Changing a nanobody against glutaredoxin, step by step

The target is glutaredoxin: MFRIYGKEGCGSCQKLIMVMELLGKEYDYLILGDDFTEDEFEEKFPNKTLLPQVEYDGKYIGNGNETVQYLKEHRIF

The starting nanobody binder, numbered sequentially along its chain: QVQLVESGGGLVQAGGSLRLSCAASGIPIIGASMAWYRQDPGKQRALVARISLLGITDYDDSVKGRFTISRDNAKNTVHLQMNSLKPEDTAVYYCNAIDPYKAVKYWGQGTQVTVSS

Predicted complex (target, then binder):
């Protein structure tokens, strides 16, 4: 299952969520302030400043663009 | 102004069935990803079932074959049919909506499901 760590209204989050919906991928969308804190984000993703940050089954995939590229490379498009 | 209102929870004996309903207002569910989550005391909410924009369903392994998520776009309502209920299914169940165009999500207030042995 993909975990998407994002925030409300972020453009990269909108793009990634729509990609997940169109590909039928199982995901959980987590929102900064509602589901996790800035401290929790820094602990989980050291030195990462972009949103969203994405995990698959607990394994770090990358930010939004890197995740789209990951999906392309695994012939998921 | 988005509201999700759950109903259909209650007390039921093991092996019984319940049908949860989530009436949405302020958001058309045809344009949203809809889900049911559960929350146990002291734990984070956990995904139970999801239905995507395209109608693709996904279930937690513990409920596969027993629970069915569906939506009625005309009534703007999402359902969770819960069959063969077990005491382990006892939790507060929350309706969830994700609006992918805004990258936001909404929660209902929850409905208690209690399954007695």
């Amino acid at each position: 299952m993909f975990r998407i760590y994002g925030k409300e209204g972020c453009g990269s989050c909108q793009k990634l969520i729509m990609v997940m919906e169109l590909l039928g991928k199982e995901y959980d969308y987590l929102i900064l302030g509602d589901d996790f804190t800035e401290d929790e984000f820094e602990e989980k993703f050291p030195n990462k400043t972009l949103l969203p940050q994405v995990e698959y089954d607990g394994k770090y995939i990358g930010n939004g663009n890197e995740t789209v590229q990951y999906l392309k490379e695994h012939r998921i498009f | 102004q988005v509201q999700l209102v759950e109903s259909g929870g209650g007390l039921v004996q093991a092996g019984g069935s319940l049908r949860l309903s989530c009436a949405a207002s302020g958001i058309p569910i045809i344009g949203a990803s809809m889900a049911w989550y559960r929350q146990d005391p002291g734990k984070q909410r956990a995904l139970v079932a999801r239905i995507s924009l395209l109608g693709i369903t996904d279930y937690d392994d513990s409920v596969k074959g027993r629970f069915t998520i569906s939506r009625d776009n005309a009534k703007n309502t999402v359902h969770l049919q819960m069959n063969s209920l077990k005491p382990e299914d006892t939790a507060v169940y929350y309706c969830n909506a994700i609006d992918p165009y805004k990258a936001v999500k909404y929660w209902g207030q929850g409905t208690q499901v209690t399954v007695s042995s």

All structures and binding effects here come from computation, not measurement.

Does changing the binder's A to W at position 103, in CDR3, gain or lose affinity compared with the starting design, our first incumbent?

Result: It is predicted to lose a great deal, and has no reliable docked arrangement. A103 nestles against target C13, Q14 and Y29 while its backbone hydrogen-bonds to G9 and Y29. Such close quarters probably leave no room for tryptophan.

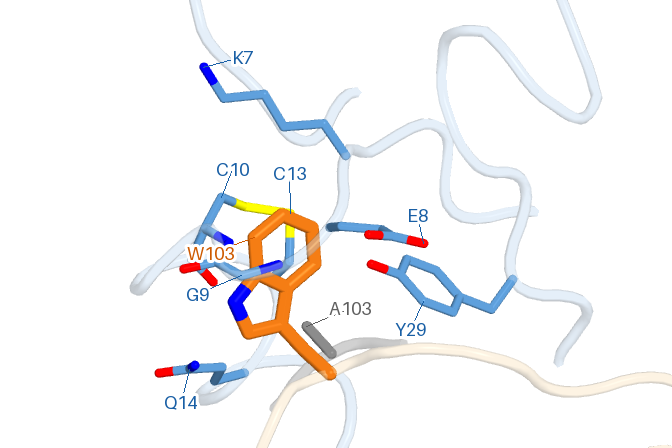
A to W at position 103, overlaid on the earlier pose near target G9, C13, Q14 and Y29, with the old side chain gray, the new one orange and target residues blue. Each close-up shows one of several predicted models, with close polar atoms joined by dashes; the text goes by what most predictions agree on, which may be fewer bonds.

Is binding increased, decreased or unchanged by R to P at position 50, in CDR2?

Result: Decreased, in the prediction. R50 only grazes target Y27, and proline makes no lasting contact. So small a loss hardly explains the outcome; proline may also distort the binder's backbone.

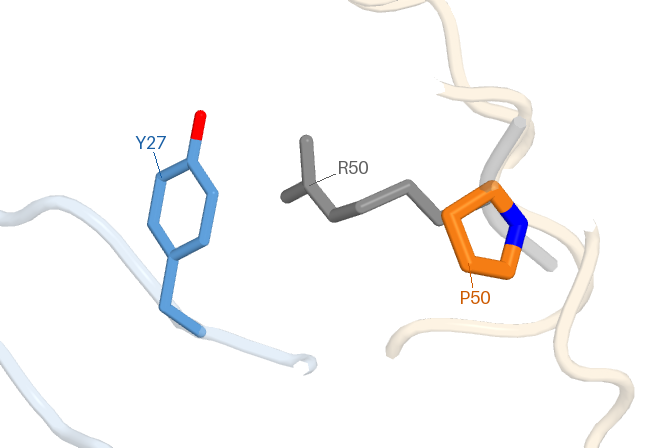
R to P at position 50, beside target Y27.

Would you expect L to F at position 53, in CDR2, to destabilise the complex?

Result: Yes, severely, according to the model, which cannot place the variant with confidence. L53 rests on target M18 and E21 and makes a backbone hydrogen bond to E21. Phenylalanine is also hydrophobic, but its broad, rigid ring may not fit.

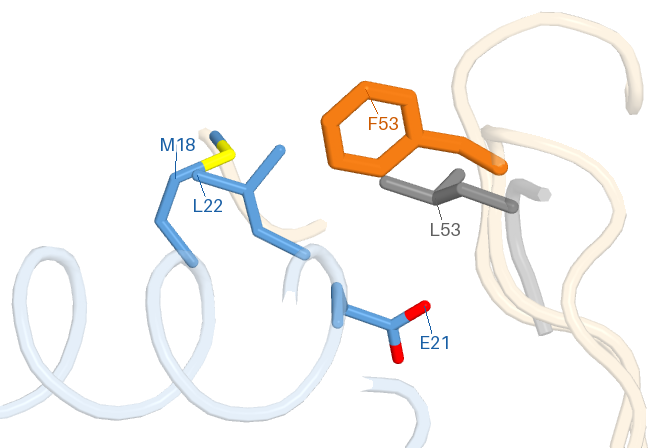
L to F at position 53, with target M18, E21 and L22.

Before K to E at position 102, in CDR3, goes on the order sheet, does it hurt binding?

Result: Yes, predicted binding suffers badly, and no dependable pose emerges. K102 pairs with target G9 backbone to backbone, which glutamate could in principle do too. The charge reversal may be unwelcome near target E8, though no direct contact shows this.

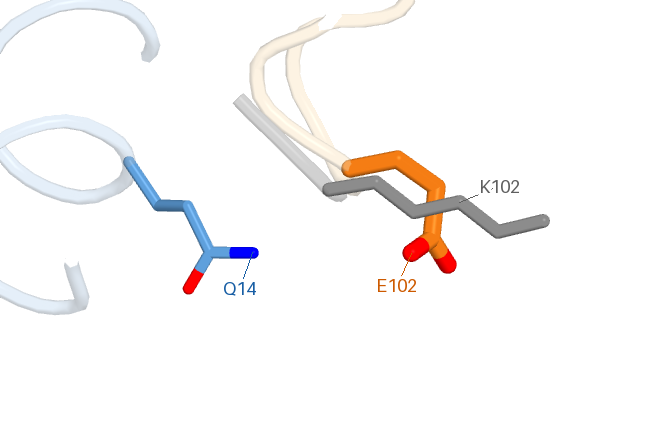
K to E at position 102, near target Q14.

Does K to H at position 102 gain or lose affinity against the incumbent?

Result: It loses heavily in the prediction, again leaving the pose uncertain. Histidine is mostly neutral, so acid repulsion cannot account for both replacements. Lysine's positive charge or flexibility may help support the bond to target G9.

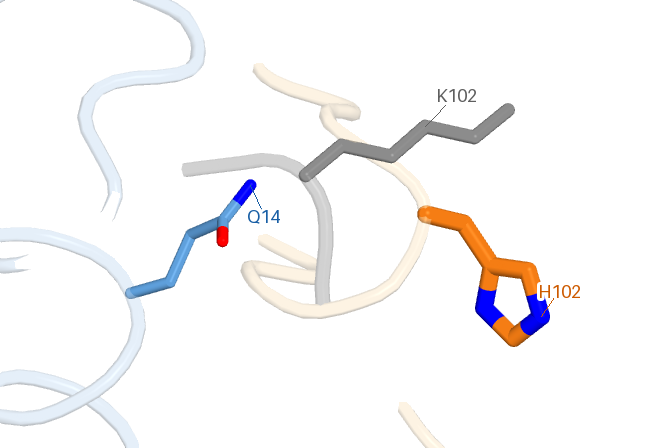
K to H at position 102, overlaid on the earlier pose near target Q14.

How would you classify binding after Y to S at position 101, in CDR3: increased, decreased or unchanged?

Result: Predicted binding is increased, and this design becomes the incumbent. Serine keeps the backbone hydrogen bond to target Q14 but gives up tyrosine's packing on M18. Binder Y37 also loses its hydrogen bond to target D28, and binder D58 its packing on target E26. These losses do not explain the gain; perhaps the loop settles more easily without the ring.

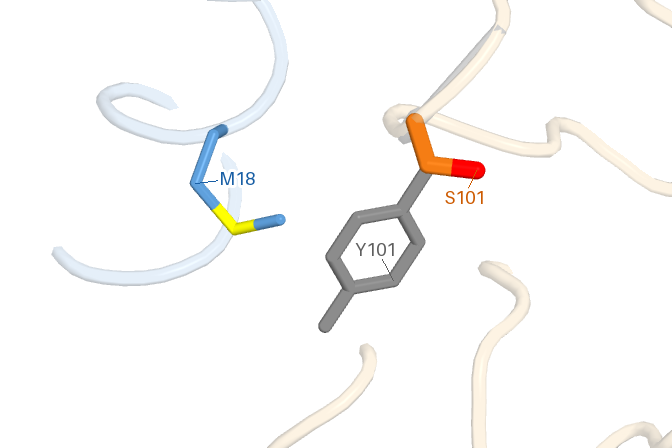
Y to S at position 101, near target M18.

Is K to R at position 105, in CDR3, likely to destabilise the complex?

Result: Yes, the computed complex is much less stable. Like lysine, arginine hydrogen-bonds to the backbone of target Y29, lies against I31 and forms a salt bridge with D35. It adds a salt bridge to target D28, and binder Y37, D58 and A103 gain contacts too. None of this explains the drop, a reminder that extra contacts need not improve a design.

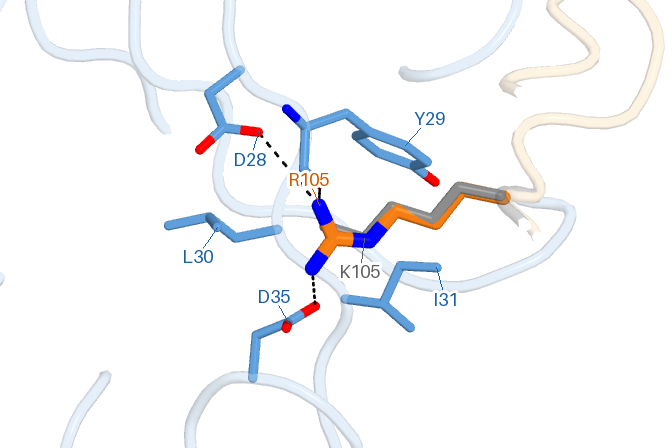
K to R at position 105, with target D28, Y29, I31 and D35.

If we order L to A at position 53, does binding suffer?

Result: Yes, the predicted loss is large, with no trustworthy binding mode. Alanine is probably too short to cover target M18 and E21 as leucine does. Together with phenylalanine, this suggests a site sensitive to size in both directions.

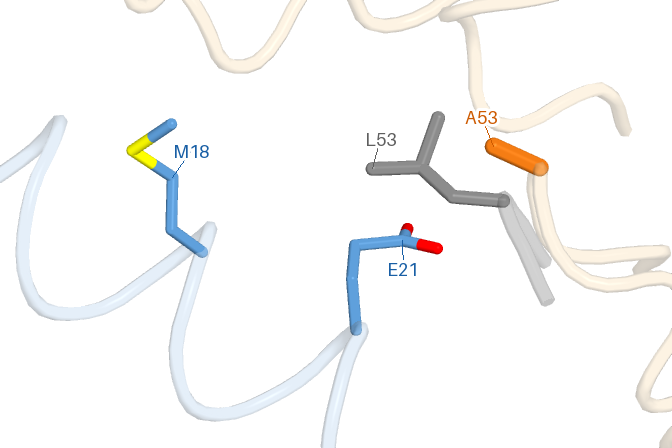
L to A at position 53, with target M18 and E21.

Is affinity gained or lost with D to H at position 58, in CDR2?

Result: Affinity is predicted to rise, and the change joins S101 in the incumbent. Aspartate only brushes target E26, a like charge. Histidine hydrogen-bonds to the backbone of target G24 and packs against K25 and E26. Binder Y37 regains its bond to target D28, while binder R50 loses a salt bridge to target E21. Trading repulsion for a polar ring that fits this loop plausibly accounts for the gain.

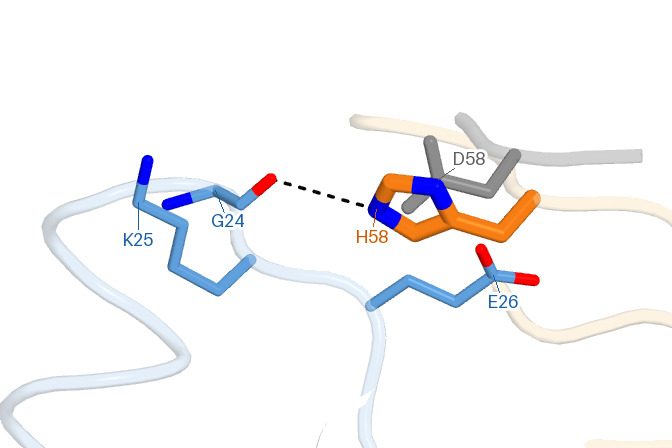
D to H at position 58, with target G24, K25 and E26.

Does H to Y at position 58 leave binding increased, decreased or unchanged?

Result: Decreased, by the computation, so H58 stays. Tyrosine keeps histidine's contacts, adding a hydrogen bond to the backbone of target K25 and packing on G24. The contacts offer no reason for the decline, though the larger ring may sit less comfortably.

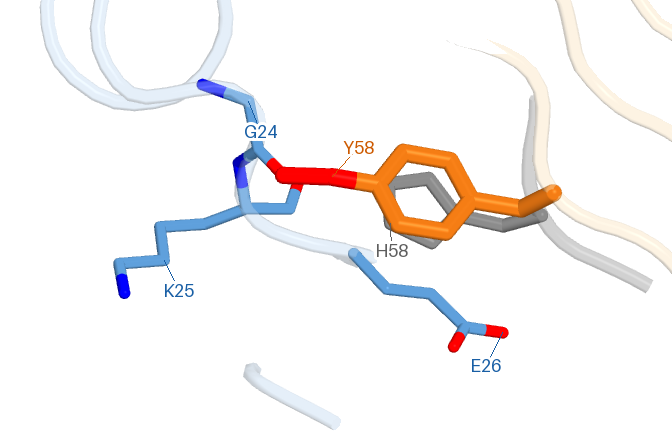
H to Y at position 58, with target G24, K25 and E26.

Would you expect K to W at position 105 to make the complex less stable?

Result: Yes, much less stable in the model, and without a convincing pose. Lysine lies along target Y29 and I31, bonds to the Y29 backbone and pairs with D35. Tryptophan cannot form that salt bridge. Since arginine also fares poorly, lysine's slim shape probably matters alongside its charge.

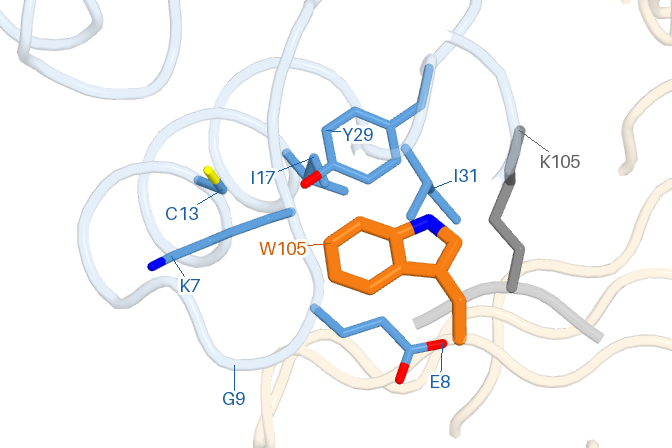
K to W at position 105, with target Y29 and I31 among its neighbours.

Before we order S to T at position 33, in CDR1, does it hurt binding?

Result: Yes, predicted binding weakens. Threonine keeps serine's hydrogen bond to target E21, but other bonds shift. Binder Y37, L53 and H58 lose theirs to target D28, E21 and G24 respectively, while binder R50 and H58 gain bonds to target Y27 and E26. The added methyl group may nudge the interface out of its preferred fit.

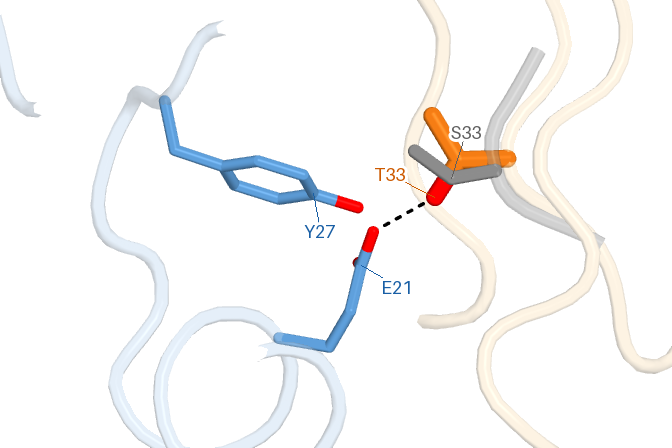
S to T at position 33, with target E21 and Y27.

Does A to D at position 103 gain or lose affinity relative to the incumbent?

Result: It is predicted to lose sharply, and its placement is unreliable. Alanine sits snugly among target G9, C13, Q14 and Y29. Aspartate would probably bury a charge there and, like tryptophan, take up more space than is available.

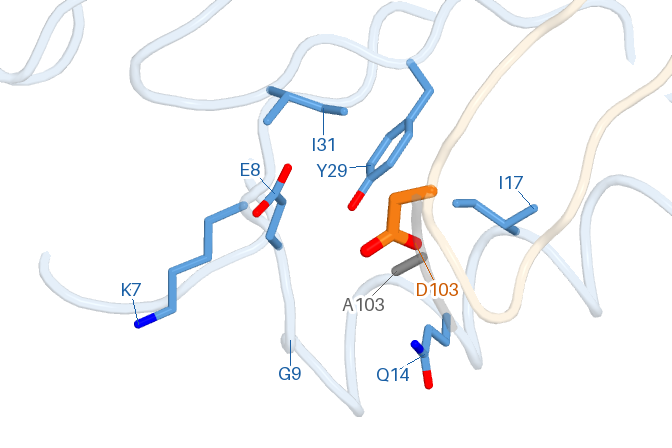
A to D at position 103, with target E8, G9, Q14 and Y29.

Is the effect of S replacing K at position 102 to increase binding, decrease it or leave it unchanged?

Result: Modelled binding decreases. Serine makes only glancing contact with target Q14, and the backbone bonds from binder positions 102 and 103 to target G9 disappear. Binder P100 also comes away from target I17, and binder V104 from target E8. With every replacement tried here faring worse, lysine seems to help hold CDR3 in place.

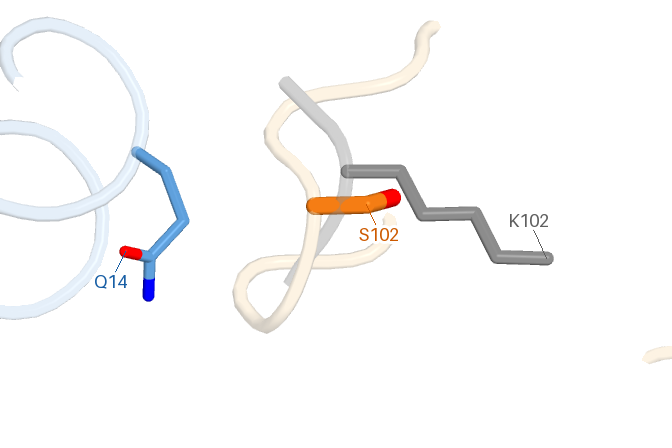
K to S at position 102, near target Q14.

Should L to V at position 53 destabilise the complex?

Result: Yes, the prediction is a less stable complex, though the loss is milder than with alanine or phenylalanine. Valine retains the backbone bond to target E21 but not the packing on M18 and E21. Binder H58 and P100 also lose packing on target K25 and M18 respectively. Leucine's reach appears to suit this helix best.

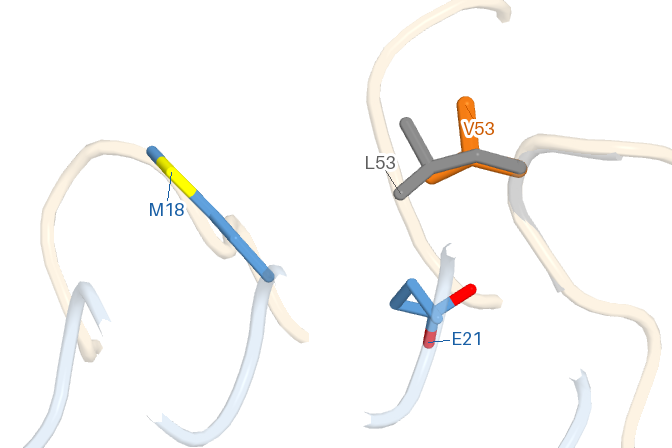
L to V at position 53, with target M18 and E21.

Would ordering S to L at position 52, in CDR2, cost us binding?

Result: No, it is predicted to help, and L52 joins S101 and H58 in the incumbent. Serine scarcely reaches target E21, whereas leucine packs against E21, G24 and Y27. New hydrogen bonds link binder S33 to target Y27, and binder R50 and H58 to the backbones of target Y27 and E26. Leucine seems to fill a gap and steady its neighbours.

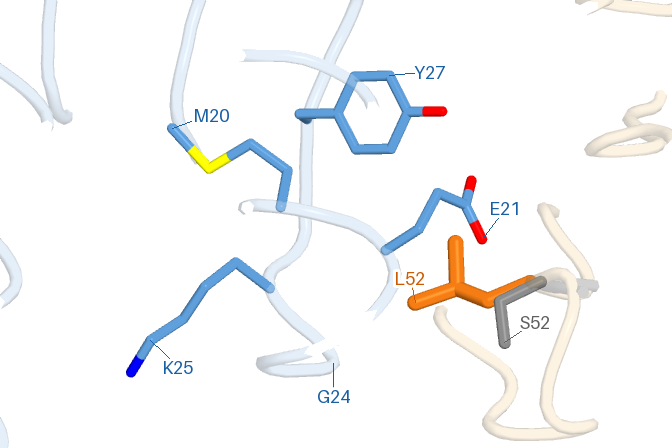
S to L at position 52, with target E21, G24 and Y27.

Does S to V at position 33 bring a gain or a loss of affinity?

Result: A large predicted loss, with no well-defined pose. S33 now hydrogen-bonds to target E21 and Y27, which valine's side chain cannot do. Valine is branched like threonine but lacks its hydroxyl, so both small size and hydrogen bonding probably count.

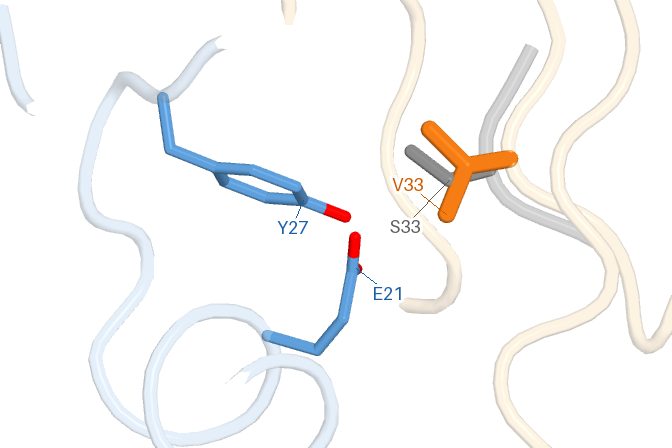
S to V at position 33, with target E21 and Y27.

Classify binding after L to Y at position 54, in CDR2: increased, decreased or unchanged?

Result: Essentially unchanged in the prediction, so the incumbent keeps L54. Either side chain leans on target L22, suggesting room for a ring here but no reward for one.

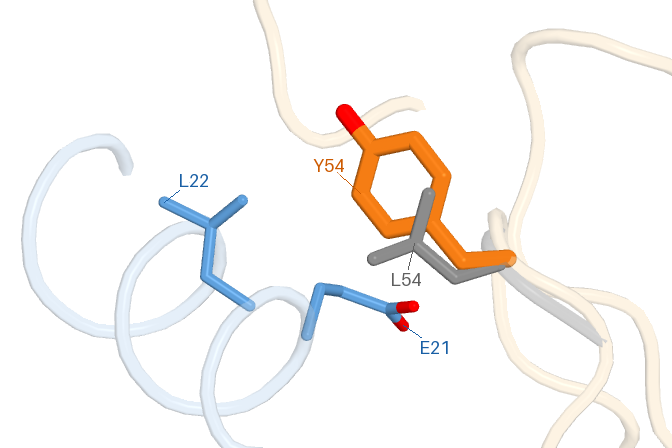
L to Y at position 54, with target E21 and L22.

Would you expect L to G at position 52 to destabilise the complex?

Result: Yes, computed stability falls, and L52 stays. Glycine loses the packing on target E21, G24 and Y27, keeping only a faint touch on E21. The hydrogen bonds that binder S33, R50 and H58 gained with leucine vanish too, supporting the idea that its bulk organises this patch.

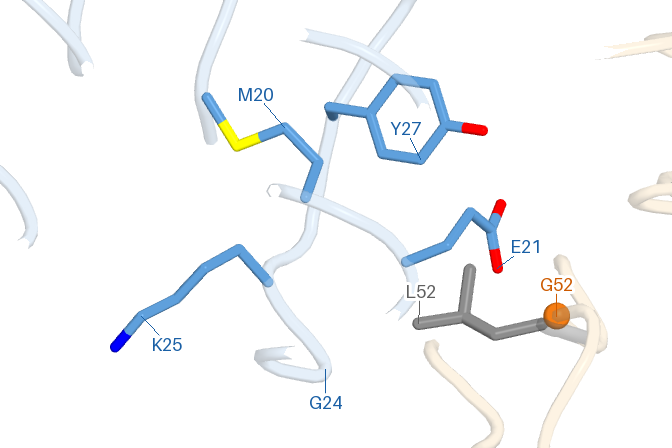
L to G at position 52, with target E21, G24 and Y27.

The best design overall carries Y to S at position 101, D to H at position 58 and S to L at position 52. It is predicted to bind far better than the start, with a confidently modelled interface.

Its sequence is: QVQLVESGGGLVQAGGSLRLSCAASGIPIIGASMAWYRQDPGKQRALVARILLLGITHYDDSVKGRFTISRDNAKNTVHLQMNSLKPEDTAVYYCNAIDPSKAVKYWGQGTQVTVSS

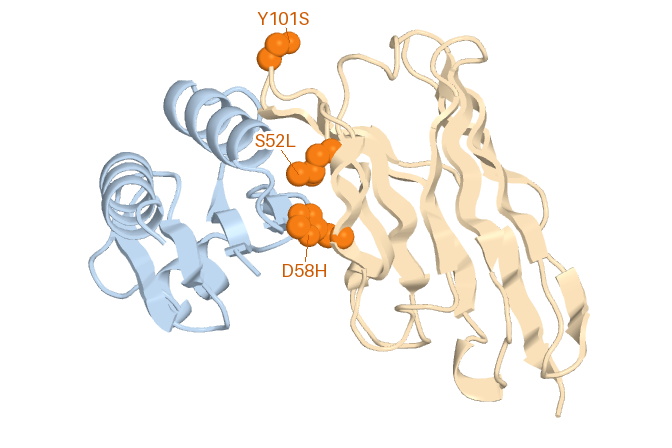
The whole final complex, with the target pale blue, the binder pale orange and the side chains that differ from the start as orange spheres.

Against glutaredoxin, the predictions favor a CDR3 that lies close enough to bond through its backbone to target G9, Q14 and Y29. That goes with serine rather than tyrosine at binder position 101, lysine at 102, a tiny alanine at 103, and lysine at 105 to reach target D35. Binder I98, P100 and V104 add packing and Y37 bonds to target D28, but these positions remain untested.

Along the target helix bearing M18, E21 and L22 and the loop beyond it, the predictions favor leucines at binder positions 52 and 53, with either leucine or tyrosine at 54. They prefer serine's small hydroxyl side chain at 33 for target E21 and Y27, arginine over proline at 50, and histidine at 58 for target G24 to E26.

The modelled outcomes argue against bulk or negative charge at 103, an acid at 58, branching at 33, shrinking 52, resizing 53 and replacing either CDR3 lysine, even when a replacement makes more contacts.